# Side-chain choices in a minibinder against frog TIFA

The target was TRAF-interacting protein with FHA domain-containing protein A (TIFA) from Anura, the frogs and toads. Its binding site spanned several strands and neighbouring loops, mixing hydrophobic side chains with acidic and basic ones.

Target sequence: MASACGDNDVDTEQTLTCLHIKMYHPHQHDRRIFSLIDLCKRHEMKAEEMVFFGRDINICKFKLLQNRVSRLQFSLQFFKPLNSSATSFEIKNLSKKTKLYVDGWELNYLNKVDLPAKCMIRFGEFQMLLEIENGESEDKFAVYCELSQFSLVQEIGHPVMLSIPENGLLNNTSHLSLSMSQTPPPVEVDENDV

The binder was an 81-residue minibinder that met this surface with two helices.

Starting sequence: SSEEKEAALEEIEFILEAMAIQKEDIQFFMRKLAEAIGKGELSEEQAKDALRKLEKRYAGFQAKMEEKYEMLFSLIRKLLQ

Computed backbone of the complex, before any changes:
């Protein structure tokens, strides 16, 4: 028994909710940005585990090796609403430095929302397409990560309001065009107090 | 060294921040269950099952907090060197 905590209360094998994450960064060709993430593997986790993304190698389950990423960038918390058959995840921005966009919703530090079944999240130059594959288990879930070869913004037709590269570095546009007609909806979470 | 002590102090503050974030999470689930029970939204069986799951979640939280306290004490001991 490699892990001490097995799922011992399942009479029949329950399917696990799996959060599929397709990731893109314009500089991902430096393979070090995502080098500490086991790609194309289901990472099984207990339902109570808060999942951290960020630069910190000790606390973050999914480590992003880039100096502009905060030590704690965002968290995901699995839950099943008490009166729902579907599972969900709450995403919370943990970065004081960067805003987190969930589709068009802007999240500042400690702002949070429940994820829809499919959404694009963005922070800095990162793009991550999240898709929830519902499962039966309330005790465990899985996360599956993979890389995209190309920018993900065109896949969902969502314009990305990224900062324009000012100094002529590598990615003067990671998207085919910047749209100036999009304004994100107001970011207003249910609870933003400590 | 002075640089090592400054780094330890910064790490201590970071760990305390991470602990506060996890504390807010467990309190959120406790509040949600208490509200659901208080409003009569759950059968007795549903409430007992939800409580069992919350107790399991709390045990996981305690384990993670214990790990962080161990890290904090290790860092504080480094300040004495």
């Amino acid at each position: 028994m490699a892990s001490a905590c097995g799922d011992n209360d399942v009479d029949t094998e329950q399917t696990l909710t799996c959060l599929h994450i397709k990731m893109y960064h314009p500089h991902q060709h430096d393979r070090r940005i995502f080098s500490l993430i086991d790609l194309c593997k289901r990472h099984e986790m207990k339902a109570e585990e808060m999942v951290f993304f960020g630069r910190d190698i000790n606390i973050c389950k999914f480590k992003l090796l880039q100096n502009r990423v905060s030590r704690l960038q965002f968290s995901l918390q699995f839950f099943k609403p008490l009166n729902s058959s579907a599972t969900s995840f709450e995403i919370k921005n943990l970065s004081k430095k960067t805003k987190l966009y969930v589709d068009g919703w802007e999240l500042n530090y400690l702002n949070k929302v429940d994820l829809p079944a499919k959404c694009m999240i963005r922070f800095g130059e990162f793009q991550m397409l999240l898709e929830i594959e519902n499962g039966e288990s309330e005790d465990k879930f899985a996360v599956y990560c993979e890389l995209s070869q190309f920018s993900l913004v065109q896949e969902i037709g969502h314009p990305v309001m990224l900062s324009i590269p000012e100094n002529g570095l590598l990615n003067n546009t990671s998207h085919l065009s910047l749209s100036m007609s999009q304004t994100p909806p107001p970011v207003e979470v249910d609870e933003n107090d400590v | 060294s002075s640089e090592e002590k400054e780094a330890a102090l910064e790490e201590i503050e970071f760990i305390l921040e991470a602990m506060a974030i996890q504390k807010e999470d467990i309190q959120f689930f406790m509040r949600k269950l208490a509200e659901a029970i208080g409003k009569g939204e759950l059968s007795e069986e549903q409430a007992k099952d939800a409580l069992r799951k919350l107790e399991k979640r709390y045990a996981g939280f305690q384990a993670k907090m214990e790990e962080k306290y161990e890290m904090l004490f290790s860092l504080i001991r480094k300040l004495l060197q």

Helix 1 lay across target residues including F52, I59, L72 and L94, while helix 2 reached the target's E48, Q77 and E138. Each variant was made from the best design so far, the incumbent, and compared with it. All structures and binding effects described here came from computation rather than experiment.

## 1. E17D + I21M + K56R + K64N

On helix 1, E17 formed a salt bridge with target K96 and a hydrogen bond to target Y109, and I21 rested on target L94. On helix 2, K56 grazed target E48 and D139, and K64 grazed target E49.

The variant was a poorer predicted binder, and the starting design stayed. No reliable pose emerged, so the contacts could not explain the loss.

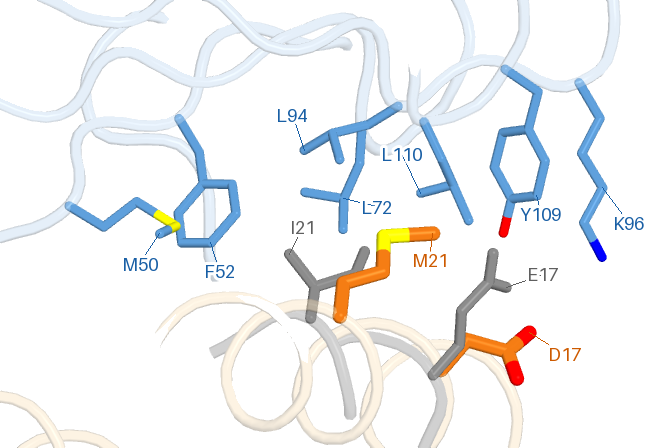
I21M and E17D near target L94, K96 and Y109, with old side chains in gray, new ones in orange and target residues in blue. In every panel, a dashed line is a polar contact in that particular model; only those that persist from model to model count as bonds in the text.

## 2. F14V

F14, on helix 1, pressed its ring against target D56, I59, R71 and L72. Valine was predicted to strengthen binding greatly, and this variant became the incumbent.

V14 kept all those partners except I59. Nearby, binder E10 took over the salt bridge to target R71 from binder E11, which gained a hydrogen bond to target N58. The ring may have been too bulky here, with a compact hydrophobic side chain letting the helix settle more comfortably.

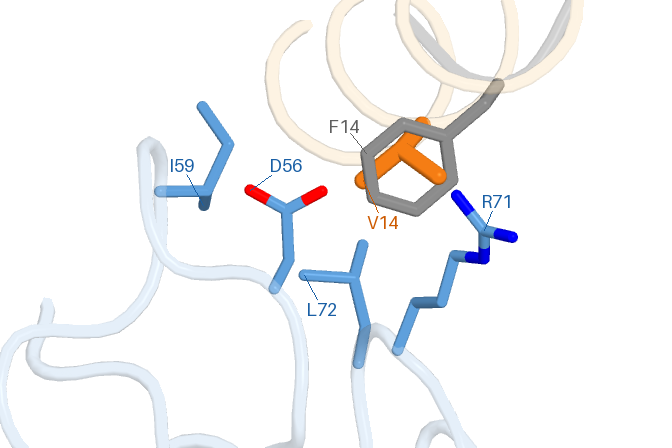
F14V among target D56, I59, R71 and L72.

## 3. E11R

Binder E11 lay against target N58 and hydrogen-bonded to it, but also sat near the like charge of target D56. The predicted effect of reversing its charge was strongly negative, and E11 stayed.

R11 only brushed N58, and binder A18 lost contact with target I59. Losing the hydrogen bond and bringing a positive charge near target R71 probably outweighed any relief from repulsion.

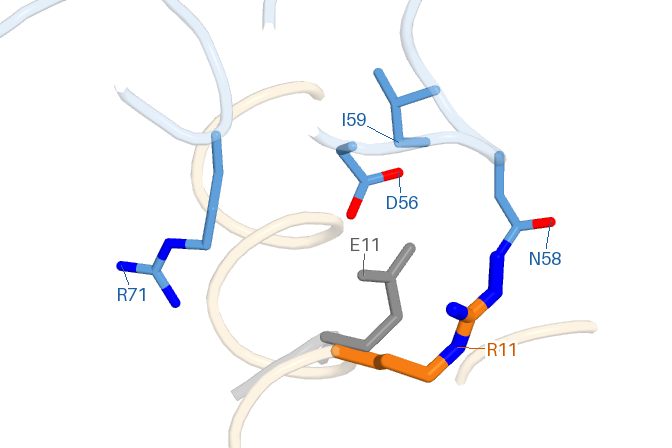
E11R beside target D56, N58, I59 and R71.

## 4. E10Q + E11S + I21D + F28Q

These mutations ran along helix 1. E10 had paired with target R71, E11 had bonded to target N58, I21 had covered target M50 and L94, and F28 had skimmed target K112.

Together they made a far poorer predicted binder, which was dropped. Its placement on the target was uncertain. Putting a charge at hydrophobic position 21 was a plausible cost, though it could not be separated from the other changes.

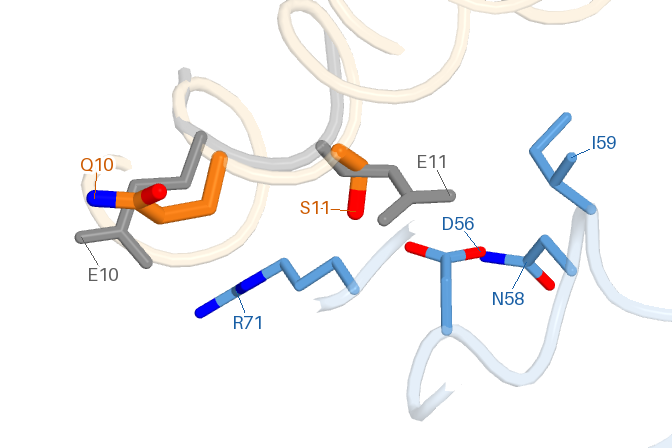
E11S and E10Q near target D56, N58 and R71, with the variant laid onto the earlier design's pose.

## 5. I15R + D25K + F28Y + K68E

On helix 1, I15 touched target I59, D25 sat against target M50 near the acidic E90, and F28 just reached target K112. On helix 2, K68 made slight contact with target I59.

The combination was predicted to weaken binding severely, so the incumbent held. With no dependable pose to inspect, the cause remained open.

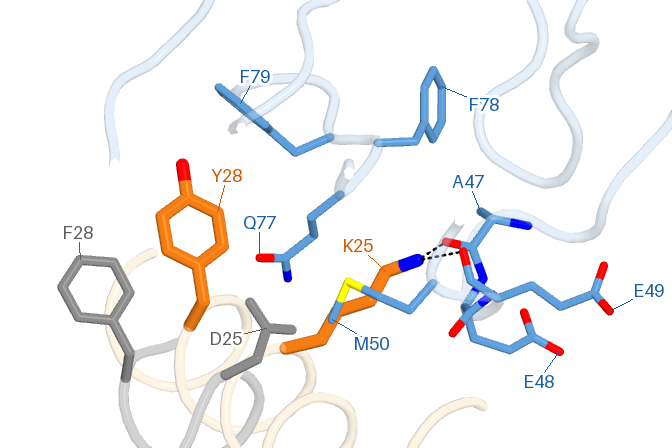
D25K and F28Y near target M50, Q77 and F79.

## 6. R57E

R57, on helix 2, leaned on Q77 in a target strand. Glutamate had a negative predicted effect and was not kept.

E57 lay against target E48 instead. This placed an acid by the target's acidic E48 and E49 loop, which likely suited arginine better.

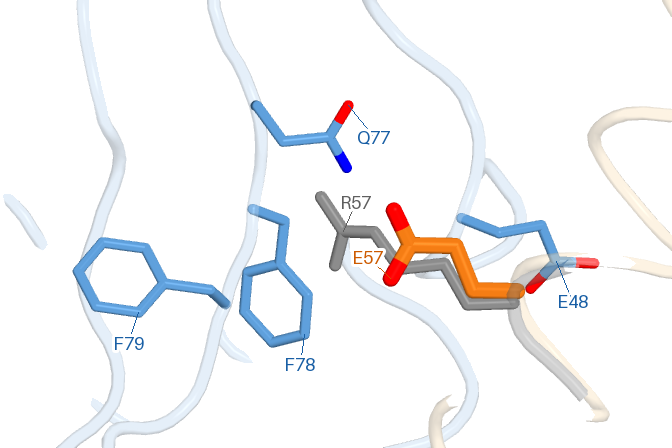
R57E with target E48, Q77, F78 and F79.

## 7. I21D + Q22V + F29Q + K64H

On helix 1, I21 contacted target M50 and L94, Q22 contacted target M50 and F52, and F29 grazed target F79. On helix 2, K64 formed a salt bridge with target E49. The variant was a much poorer predicted binder and was set aside.

D21 still touched M50, and gained a salt bridge to target K92 and a hydrogen bond to target S75, but left L94. V22 kept only M50, while Q29 and H64 had no lasting partners. The new polar bonds apparently could not repay the combined losses, although no single mutation could be blamed.

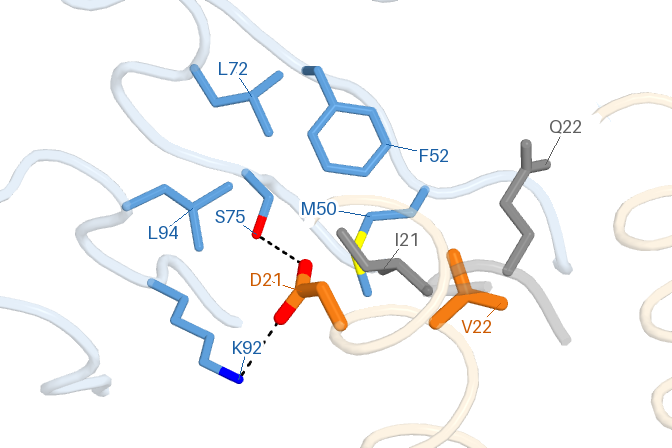
I21D and Q22V among target M50, F52, S75, K92 and L94.

## 8. F28E

F28, on helix 1, made only glancing contact with target K112. Glutamate was predicted to strengthen binding, and it joined V14 in the incumbent.

E28 formed a salt bridge with K112. Elsewhere, binder E11 regained its bridge to target R71, and binder K56 settled against target E48. The gain could have come from the new charge pair or from removing a large, poorly engaged ring from polar surroundings.

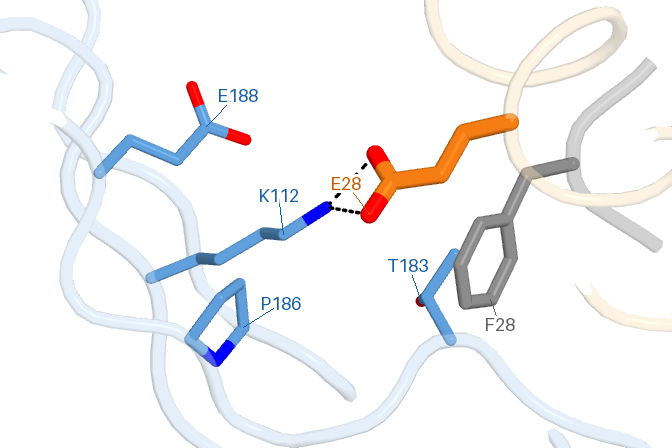
F28E near target K112, T183, P186 and E188.

## 9. D25G + K32Y + K53F + M71Q

On helix 1, D25 rested on target M50, and K32 had no consistent partner. On helix 2, K53 formed a salt bridge with target E138, and M71 touched target N58. The predicted effect was negative, leaving the incumbent in place.

Y32 reached target L82 and Q71 hydrogen-bonded to N58, but G25 lost its contact and F53 scarcely met E138. The missing salt bridge could have contributed, as could glycine's tendency to loosen a helix.

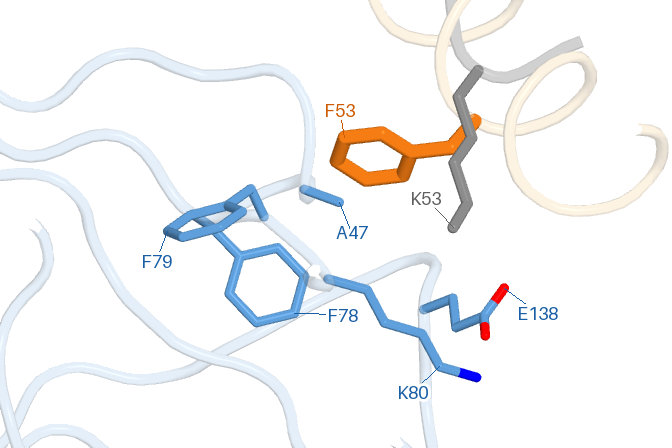
K53F near target F78, K80 and E138.

## 10. E28G

This mutation removed the binder side chain that paired with target K112. Predicted binding was essentially unchanged, and the incumbent kept E28.

G28 made no stable contact, though binder F29 gained packing against target Q77 and F79. The salt bridge therefore seemed dispensable, suggesting that F28E had helped mainly by removing phenylalanine.

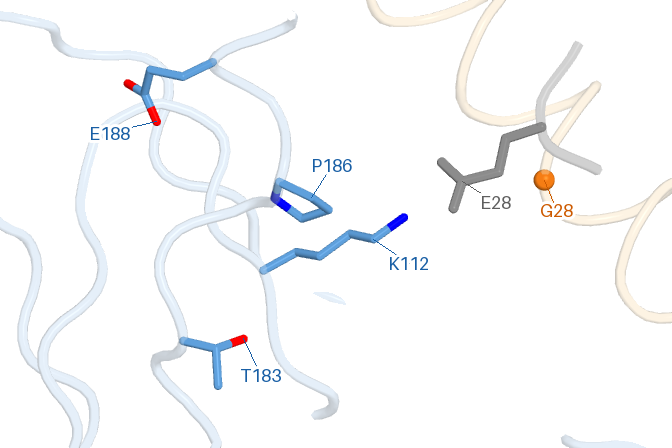
E28G near target K112, T183, P186 and E188.

## 11. E10Q

In the incumbent, E10 on helix 1 touched target R71 only lightly. Swapping its acid for an amide had a neutral predicted effect, so E10 remained.

Q10 lay more fully against R71, and binder I21 picked up target F52. A negative charge at position 10 appeared to be optional.

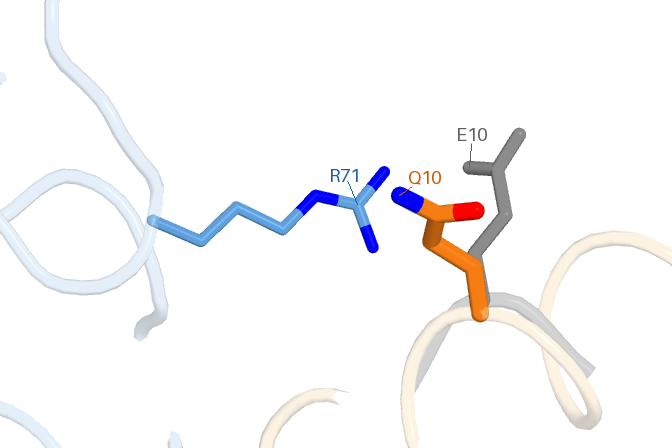
E10Q beside target R71.

## 12. I15W + K53R + G60H + K68D

I15, on helix 1, sat against target I59. On helix 2, K53 paired with target E138, while G60 and K68 just reached target E48 and I59, respectively. The variant was a better predicted binder, and all four mutations were carried forward.

W15 spread across target N58 and I59, and H60 met target E48 and E49. R53 lay along target K80 and hydrogen-bonded to its backbone despite their like charges, while D68 had no regular partner. Binder D49 and K56 gained salt bridges to target K80 and E48, respectively, as binder K64 lost its bridge to target E49. Fuller packing and the rearranged polar bonds may both have helped, but the credit belonged to the set.

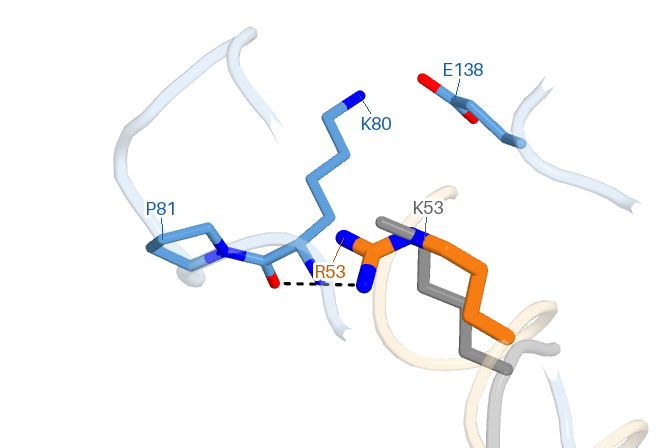
K53R with target K80, P81 and E138.

## 13. Q46E

Q46, early in helix 2, skimmed the target's loop residues L82 and N83. Glutamate made neither a better nor a poorer predicted binder and was not adopted.

E46 kept the same faint contacts, probably too peripheral for the added charge to matter.

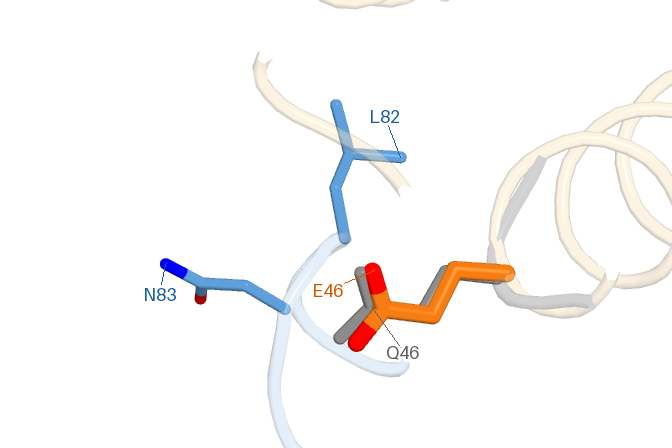
Q46E beside target L82 and N83.

## 14. E28N

Binder E28 formed its salt bridge with target K112 while sitting near the acidic target E90. Asparagine left predicted binding about level, and E28 stayed.

N28 only brushed K112, giving up both the attraction and the repulsion. Like glycine, it suggested that this position did not need a charge.

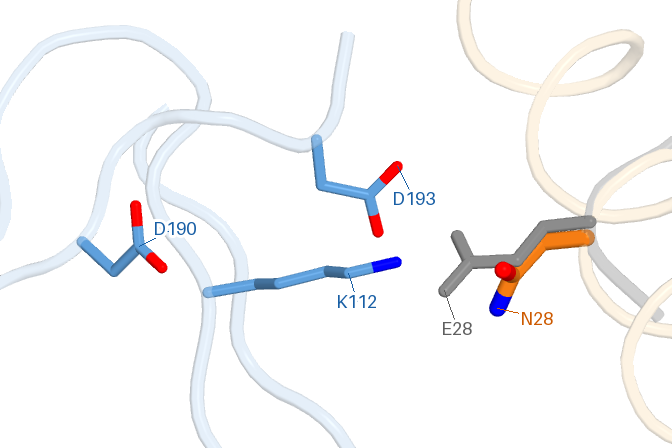
E28N near target K112, D190 and D193.

## 15. Q46N

This mutation shortened binder Q46, which lightly touched target L82 and N83. The predicted effect was negligible, and the incumbent was retained.

N46 had no persistent contact with the target, another sign that this position contributed little.

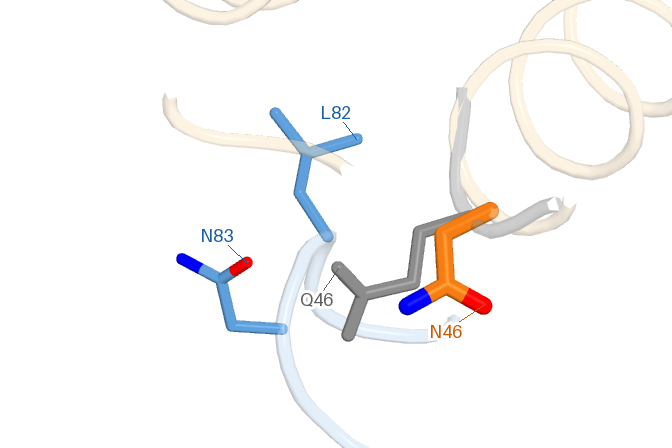
Q46N beside target L82 and N83.

## 16. K56N

K56, on helix 2, lay against target E48 and formed salt bridges with both it and target D139. Asparagine was predicted to leave binding much the same, so K56 remained.

N56 still touched E48 but made neither bridge. Surface charge pairs compete with water and restrict flexible side chains, which may explain why these were worth so little.

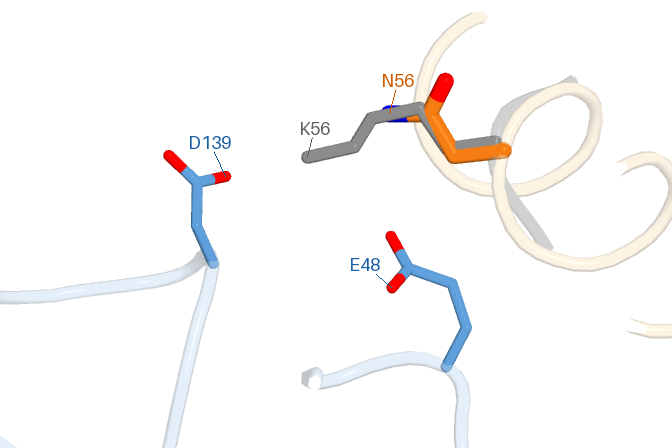
K56N with target E48 and D139.

## 17. R53Y

Binder R53 ran alongside target K80 and donated a hydrogen bond to its backbone. Tyrosine was predicted to weaken binding and was not kept.

The binder shifted, with Y53 bonding to the backbone of target F78 instead, and binder D49 lost its salt bridge to K80. Arginine seemed to support an arrangement that a different backbone bond could not replace.

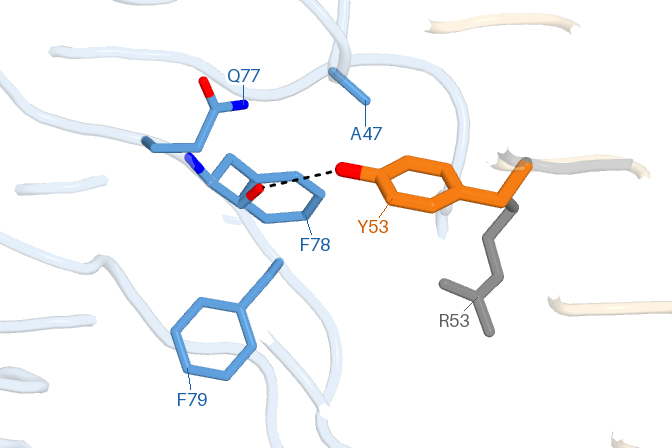
R53Y near target Q77, F78 and F79, with the old binder laid onto the new pose.

## 18. R53E

Here an acid replaced binder R53, which held the backbone of target K80 despite the nearby positive charge. The result was a poorer predicted binder, and R53 stayed.

E53 did not pair with K80 and merely grazed target F78. The binder also lost the salt bridges from its D49 to target K80 and from its E11 to target R71, along with the contact between its L42 and target L82. Arginine's reach and ability to donate hydrogen bonds likely mattered more than simple charge matching.

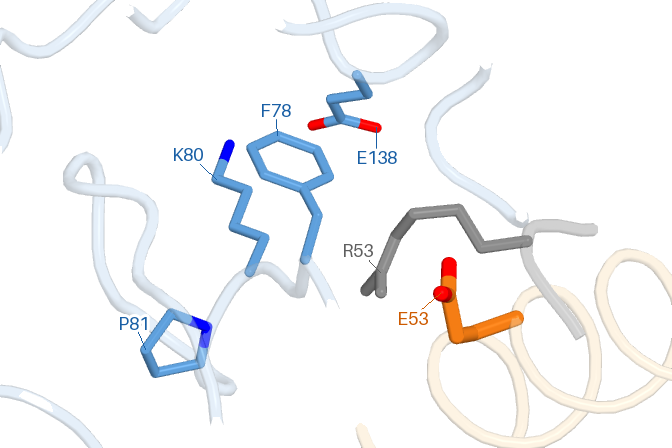
R53E near target F78, K80, P81 and E138.

## The best design

The top-ranked design was variant 12, carrying F14V + I15W + F28E + K53R + G60H + K68D relative to the start. It was a far better predicted binder than the starting design, and its interface was modelled with confidence.

Final sequence: SSEEKEAALEEIEVWLEAMAIQKEDIQEFMRKLAEAIGKGELSEEQAKDALRRLEKRYAHFQAKMEEDYEMLFSLIRKLLQ

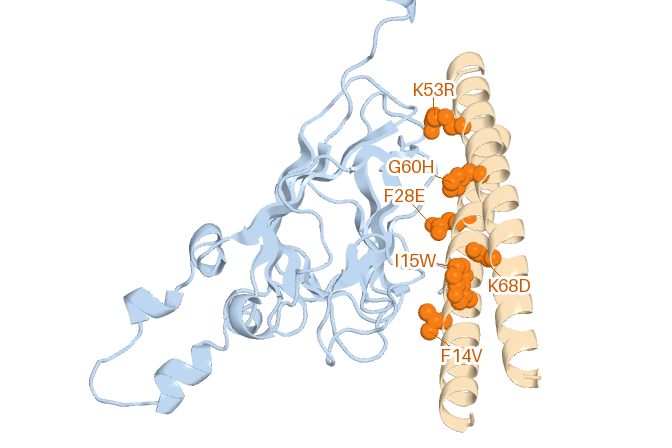
The final complex, with the target in pale blue, the binder in pale orange and side chains that differ from the start as orange spheres.

## What this target wants from a binder

On helix 1, the predictions favored a hydrophobic face with well-fitted side chains. The clearest preference was valine over phenylalanine at position 14, against target D56, I59, R71 and L72. Binder A18, I21 and Q22 extended the packing over target F52, M50 and L94. Beside that face, glutamate at position 11 suited target N58 and R71.

On helix 2, the predictions favored arginine at position 53, reaching the backbone of target K80, and at position 57, beside target E48 and Q77. Binder H60 added packing, as did W15 on helix 1, though neither was tested alone. Positions 10, 46 and 56 tolerated the polar replacements tried, and position 28 did about equally well with glutamate, glycine or asparagine.

The predictions argued against phenylalanine at binder positions 14 and 28, arginine at 11, glutamate at 53 or 57, and tyrosine at 53. Aspartate at 21 also looked risky, although it appeared only alongside other mutations.